Mutating a nanobody against a DUF4440 domain-containing protein

The target is a DUF4440 domain-containing protein from Burkholderiaceae: MNAGEAPRHAALERHGERVRRLAAGDLAGLADLLDDDLVYVHSTGLVQGKAEVIGFFTQTLHVLDLRTRIAHFTVGSDMACVGLFQRMHAQLQTDPPRELCTYSYVSETWCLCGGDWRLRHFQSTALSKEAAQL

Starting nanobody, numbered sequentially along the chain: QVQLVESGGGLVQAGGSLRLSCAASGFTFIILEMAWYRQAPGKEREWVAAIWDPGGFTRYADSVKGRFTISRDNAKNTVYLQMNSLKPEDTAVYYCNVLSLRSGNKIKDYWGQGTQVTVSA

A model of the two together, with the target as the first chain:
Amino acid sequence: MNAGEAPRHAALERHGERVRRLAAGDLAGLADLLDDDLVYVHSTGLVQGKAEVIGFFTQTLHVLDLRTRIAHFTVGSDMACVGLFQRMHAQLQTDPPRELCTYSYVSETWCLCGGDWRLRHFQSTALSKEAAQL
Amino acid sequence: QVQLVESGGGLVQAGGSLRLSCAASGFTFIILEMAWYRQAPGKEREWVAAIWDPGGFTRYADSVKGRFTISRDNAKNTVYLQMNSLKPEDTAVYYCNVLSLRSGNKIKDYWGQGTQVTVSA
Repeated sequence: MNAGEAPRHAALERHGERVRRLAAGDLAGLADLLDDDLVYVHSTGLVQGKAEVIGFFTQTLHVLDLRTRIAHFTVGSDMACVGLFQRMHAQLQTDPPRELCTYSYVSETWCLCGGDWRLRHFQSTALSKEAAQL
Repeated sequence: QVQLVESGGGLVQAGGSLRLSCAASGFTFIILEMAWYRQAPGKEREWVAAIWDPGGFTRYADSVKGRFTISRDNAKNTVYLQMNSLKPEDTAVYYCNVLSLRSGNKIKDYWGQGTQVTVSA
């Protein structure tokens, strides 16, 4: 291991997998990252649990691309918080489909549950493009 | 009961400006997007501009980009379309559209009755 390549914290690796799996449409893989007691707060103010949010990304909104910039990381022994700016390019499943691009600040709370880091709380606050600086 | 009321249409000379408004009321569901469409005589309805409710992200059809600006008053559930440098080909009935999220992750459109914009040469 090179001195400048220290291992990332596992919660940061899981955060990266959330972004990758969601952008790739790997919803089964995304579900594996989610705690059964997940609270997911959409930028619209809609609050969903794990099954409902997977259904949302399956039926309602197909994510095409995510760009992120981590702004904050705070870690304890069994909880970690990741704060980030996010740009989401997505397609609403209307007829015909409608494309959109949204900007937000995201707060992720990861918990260490049985040796695995899983997403316990997700909250997205809508931003203008200018405020997100992405 | 959901209502969408457009206003601000009229007759204007080419090069002029108009501002359309659409007031949305009676919504008990989450609003995802507010948009403007238009339909010229003998043509299919076409999308003009949209604003995603959270965060105010805007999109425009190529034919109006740089001339039209969509905006929203967050407090009033009202969307506006500022139309500048109007051309005769902008003549159409302009419709307000609201896209909402219903229970069970279902999406539903709501449409206004339209407002006429006529641009004379």

All structures and effects on binding described here are computed estimates, not measurements.

1. The first mutant is N105H+D109E, in CDR3. Binder Asn105 hydrogen-bonds to target Gln48, Glu52 and Thr60 and lies against Phe56, while Asp109 forms a salt bridge with target Arg98. Computed binding goes down sharply. The mutant cannot be placed reliably, so the cause is uncertain, but a histidine ring may not fit where the small amide bonds.

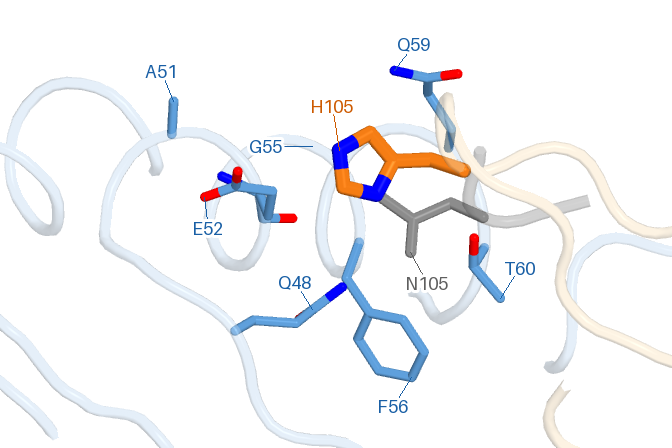
N105H near target Gln48, Glu52 and Thr60, with the old side chain gray, the new one orange and target residues blue. Throughout, dashed lines are the polar contacts of just the one model drawn; only those that persist from model to model count as bonds in the text.

2. F57I+R59Q changes CDR2, where Phe57 rests on target Leu100, Cys101 and Tyr103, and Arg59 hydrogen-bonds to the backbone of target Glu99. The mutant ranks worse. No dependable pose emerges, though this target strand may prefer an aromatic ring, a positive charge or both.

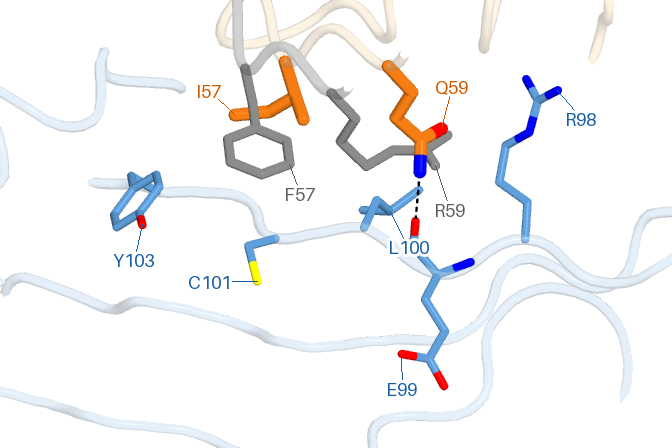
F57I+R59Q beside target Glu99, Leu100, Cys101 and Tyr103.

3. F57W+D109E enlarges the ring on that strand and lengthens the acid paired with target Arg98. Predicted affinity is higher, and both mutations are kept. Trp57 covers target Glu99, Leu100 and Cys101, and Glu109 preserves the salt bridge. Either could supply the gain, and the tolerance of Glu109 points to His105 as the problem in mutant 1.

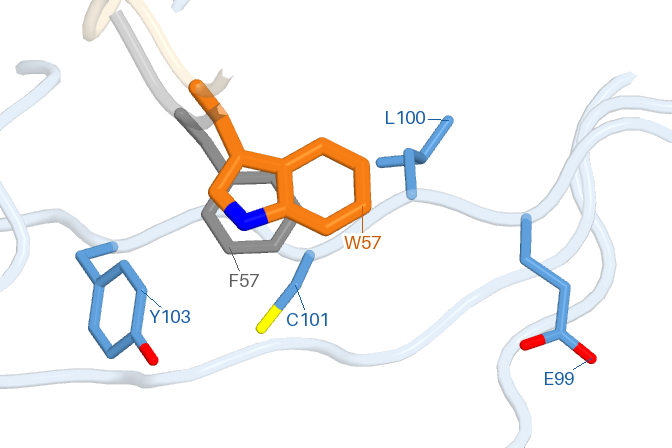
F57W beside target Glu99, Leu100, Cys101 and Tyr103.

4. In G56S+L101V+I107L, Gly56 starts without a steady partner, Leu101 touches target Leu46, Phe56 and Thr60, and Ile107 touches target Thr60 and Leu92 through Thr94. The mutant ranks worse than the best design so far. Ser56 reaches target Ala126, but Val101 retains only Leu46, Leu107 loses Gln93, and neighboring contacts shift. This combination may loosen CDR3 packing.

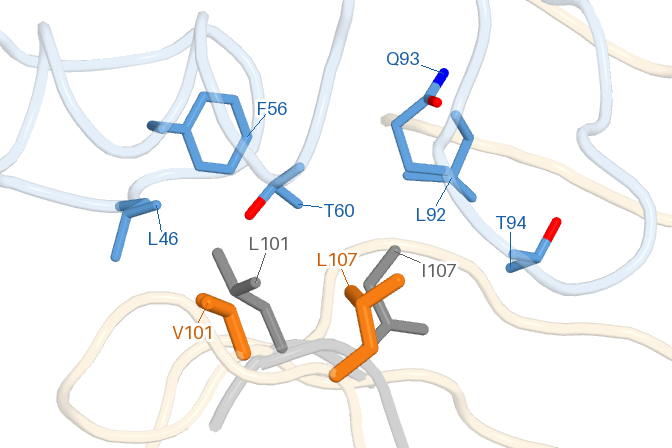
I107L+L101V near target Leu46, Phe56, Thr60 and Leu92.

5. W52N+G56S pairs the same serine with replacement of Trp52, which lies against target Leu92, Leu100 and Thr102. Computed binding is essentially unchanged, and the mutations are not kept. Asn52 hydrogen-bonds to the backbone of target Cys101, plausibly offsetting the lost ring packing, while Ser56 only grazes the target.

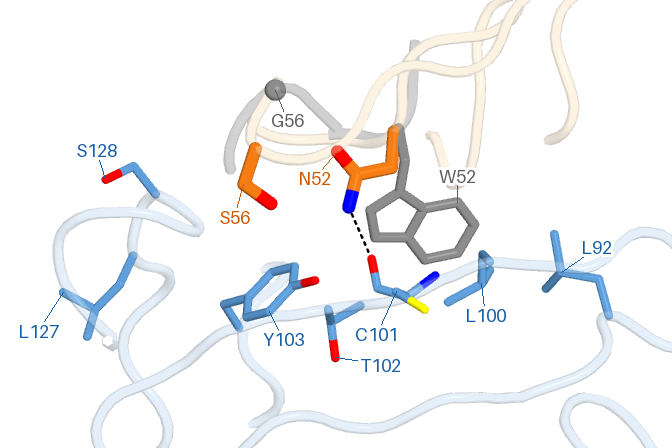
W52N+G56S near target Leu100, Cys101, Thr102 and Leu127.

6. I30K+P54H+L99W alters Ile30, on target Thr44 and Leu46; Pro54, on target Ser43, Thr44 and Ala126; and Leu99, on target Thr94 and Arg98. Predicted affinity is much lower. Lys30 bonds to the backbone of target Thr44, but binder Asn97 loses its hydrogen bond to Arg98. The larger side chains may push the surfaces out of register.

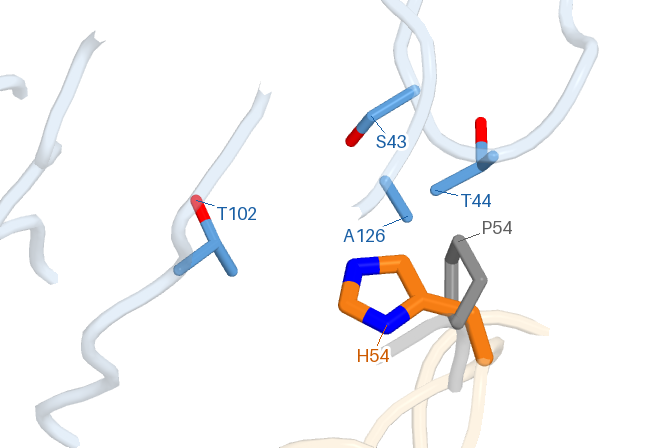
P54H among target Ser43, Thr44, Thr102 and Ala126.

7. G55P+N105T replaces a glycine that skims target Ala126 through Ser128 and the asparagine bonded to target Gln48 and Glu52. The mutant comes out far behind in the prediction, with no trustworthy pose. Threonine may lack the amide's reach, or proline may strain CDR2.

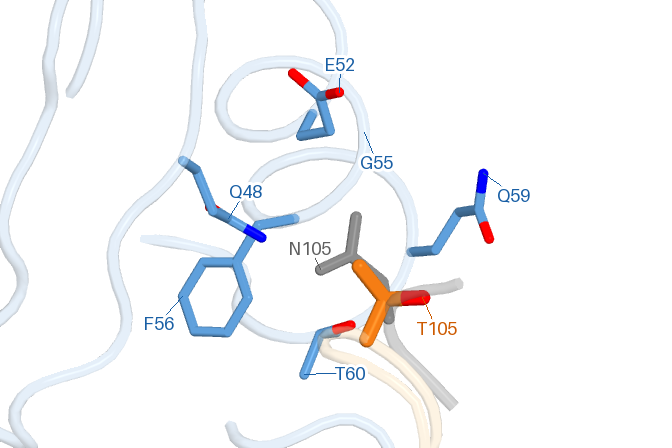
N105T near target Gln48, Glu52, Phe56 and Thr60.

8. L32F+W57G+R59P changes Leu32, which touches target Leu92, along with Trp57 and Arg59, which line target Glu99 through Cys101. It ranks far worse. Its placement is uncertain, but removing both long side chains would probably weaken the hold on that strand.

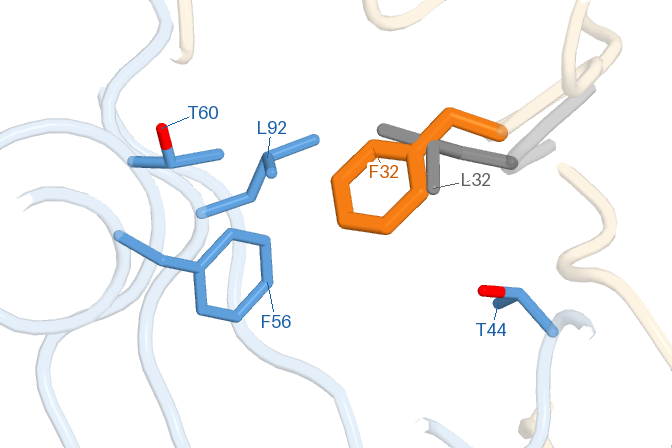
L32F near target Thr44, Phe56, Thr60 and Leu92.

9. L32I+W52F+W57F+N105G alters the leucine on target Leu92, both tryptophans around target Leu100, and the asparagine against the target helix. Computed binding goes down. The phenylalanines touch less of the target, and Gly105 keeps only its backbone hydrogen bond to target Thr60. The missing amide is a likely contributor, although it is not tested alone.

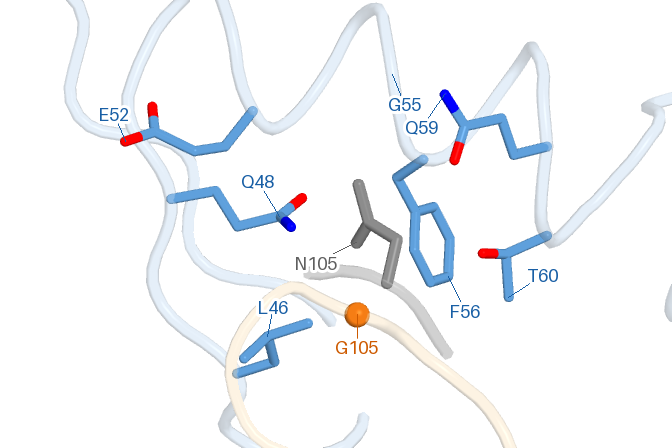
N105G near target Gln48, Glu52, Phe56 and Thr60.

10. W57F+I107L changes the ring on target Glu99 through Cys101 and the isoleucine on target Thr60 and Leu92 through Thr94. It ranks about level with the best design so far and is not kept. Phe57 gives up target Glu99 and Leu107 gives up Thr94, but their other packing survives, suggesting that both positions accept similar side chains.

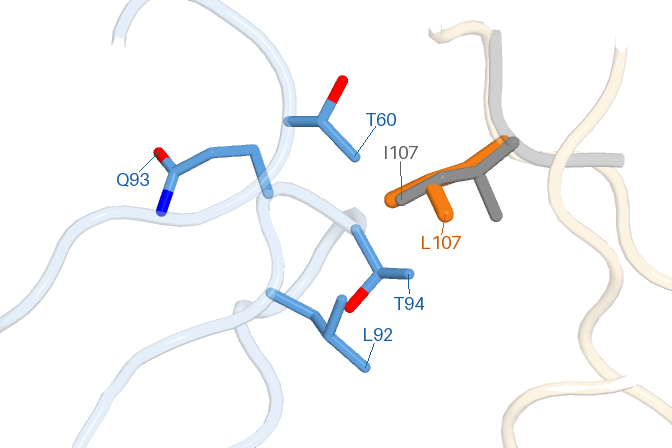
I107L beside target Thr60, Leu92, Gln93 and Thr94.

11. L32I+P54L+G55L involves Leu32, on target Leu92; Pro54, on target Ser43, Thr44 and Ala126; and Gly55, at the edge of the interface. Predicted affinity is far lower. Ile32 holds its contact and Leu55 meets target Ala126, but Leu54 hardly reaches Thr44, and binder Asn97 loses its bond to target Arg98. This stretch of CDR2 may have little room for bulk.

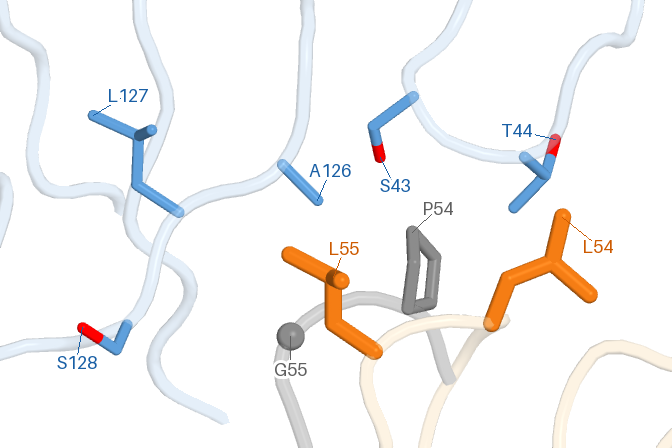
P54L+G55L near target Ser43, Thr44 and Ala126.

12. W52N+D53S+G56S+L99V repeats mutant 5 and also changes Asp53, which brushes target Thr44, and Leu99, which touches target Thr94 and Arg98. It comes out ahead in the prediction and becomes the best design so far. Asn52 again bonds to target Cys101, and Val99 sits against target Leu92 and Thr94. Since mutant 5 is neutral, the gain probably involves Ser53, Val99 or both.

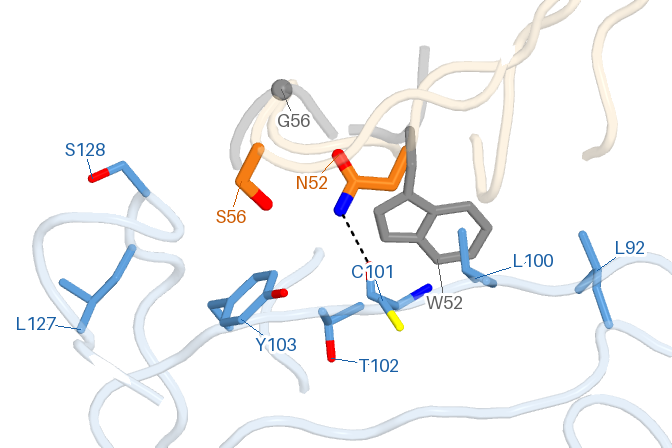
W52N+G56S near target Leu100, Cys101, Leu127 and Ser128.

13. I30P+L101V replaces Ile30, on target Thr44 and Leu46, and Leu101, on target Leu46, Phe56 and Thr60. Computed binding goes up, and both mutations carry forward. Pro30 touches target Leu46, while Val101 touches Phe56 and Thr60. The same valine misses these helix residues in mutant 4, so its fit seems to depend on the surrounding mutations.

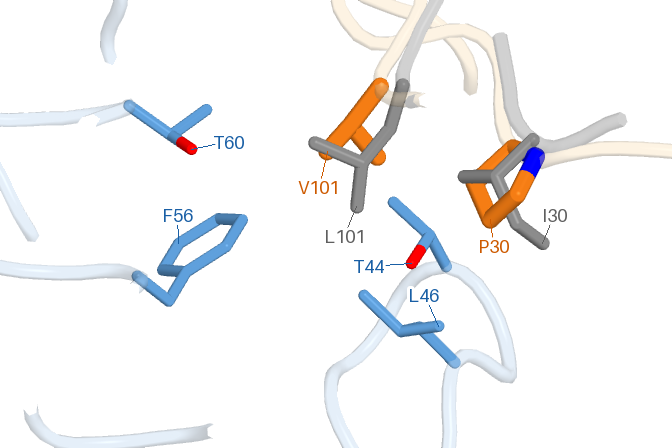
L101V+I30P near target Thr44, Leu46, Phe56 and Thr60.

14. P30F+N52G exchanges the proline on target Leu46 and the asparagine bonded to target Cys101. The mutant ranks much worse. Phe30 spreads over target Thr44 through Leu46, Gly52 has no lasting contact, and binder Leu32 moves from target Leu92 to Phe56. The added ring, the lost bond or both may displace the nanobody.

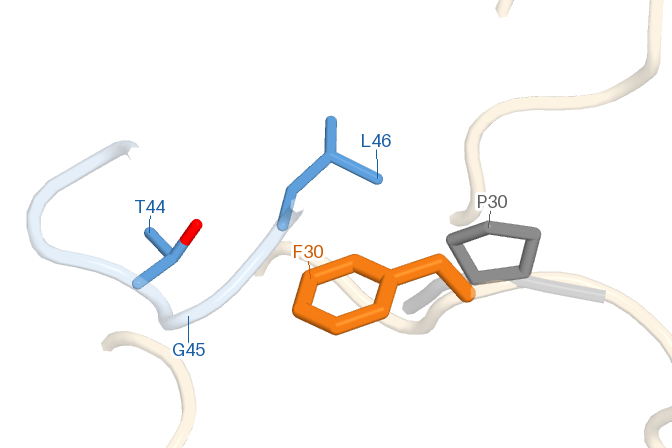
P30F beside target Thr44, Gly45 and Leu46, with the old binder laid onto the new pose.

15. E33T+R59G+N105V replaces Glu33 and Arg59, which form salt bridges with target Arg98 and Glu99 respectively, and Asn105, which bonds to target Gln48 and the helix. Predicted affinity is much lower. No reliable complex is found, plausibly because polar anchors disappear across the interface at once.

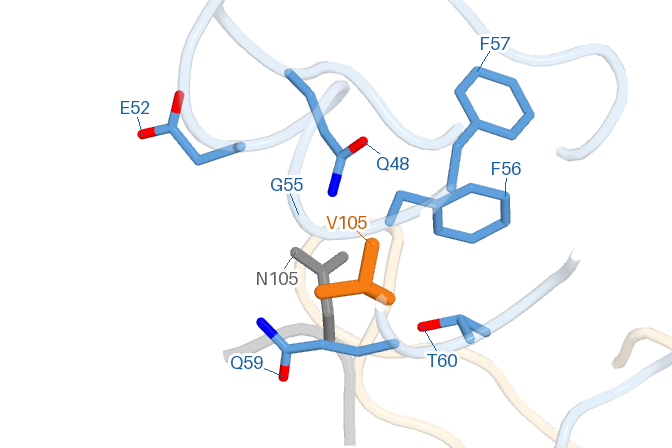
N105V laid onto the earlier design's pose, near target Gln48, Glu52 and Phe56.

16. M34L+P54A+S103P changes Pro54, now resting on target Ala126, and Met34 and Ser103, which lack steady target contacts. The mutant ranks better, and all three mutations are kept. Ala54 only brushes Ala126, and Leu34 and Pro103 gain no partners. The contacts do not explain the gain, which might reflect loop shape or internal packing.

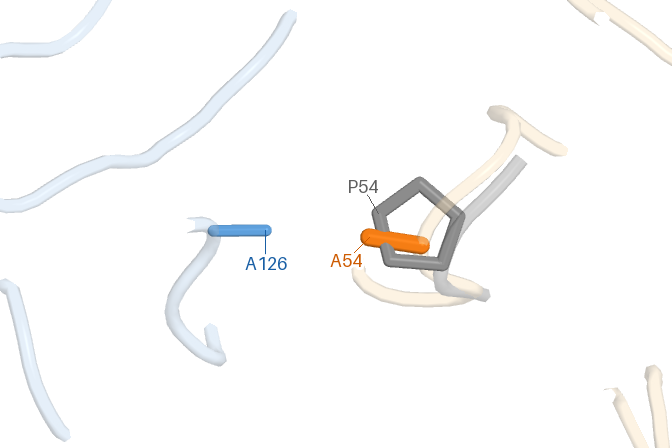
P54A beside target Ala126.

17. I31K+N52Y alters Ile31, which lightly touches target Thr44, and Asn52, bonded to the backbone of target Cys101. It comes out behind in the prediction. Lys31 stays peripheral, while Tyr52 bonds to target Ser43 and meets Thr44, Leu100 and Thr102. These contacts apparently fail to repay the loss of the Cys101 bond and of binder Arg59's salt bridge to target Glu99.

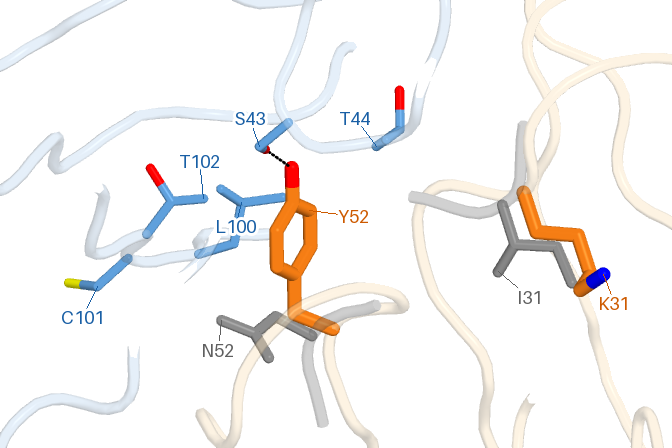
N52Y+I31K near target Ser43, Thr44, Leu100 and Cys101.

The best design overall is mutant 16, whose predicted affinity is far higher than that of the starting nanobody. It carries I30P+M34L+W52N+D53S+P54A+G56S+F57W+L99V+L101V+S103P+D109E.

Final sequence: QVQLVESGGGLVQAGGSLRLSCAASGFTFPILELAWYRQAPGKEREWVAAINSAGSWTRYADSVKGRFTISRDNAKNTVYLQMNSLKPEDTAVYYCNVVSVRPGNKIKEYWGQGTQVTVSA

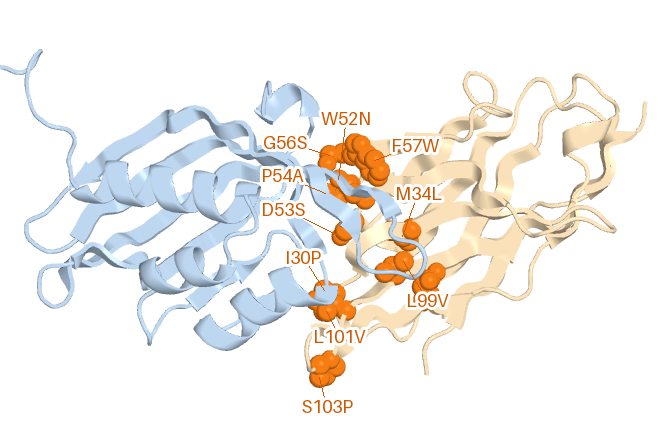
The final complex, with the target pale blue, the binder pale orange and side chains that differ from the start as orange spheres.

The predictions favor a binder that matches the charges on the target strand from Arg98 to Cys101. Acids at binder positions 33 and 109, supported by Asn97, hold target Arg98, and Arg59 pairs with target Glu99. An aromatic residue at 57 covers the strand, and Asn52 bonds to its backbone, although tryptophan at 52 does about as well in an earlier design. Nearby, Ser56 bonds to the backbone of target Leu127.

Against target Gln48 and the helix from Glu52 to Thr60, the predictions favor asparagine at 105. Compact nonpolar side chains fill the rest: Pro30 on target Leu46, Val101 on target Phe56 and Thr60, and Leu32, Val99 and Ile107 around target Leu92 through Thr94.

The predictions disfavor replacing Asn105 or Arg59, losing the ring at 57, placing glycine or tyrosine at 52, and adding bulk at 30, 54 or 55. Each of these warnings comes from mutants with several mutations, so the pattern is firmer than the blame on any single residue.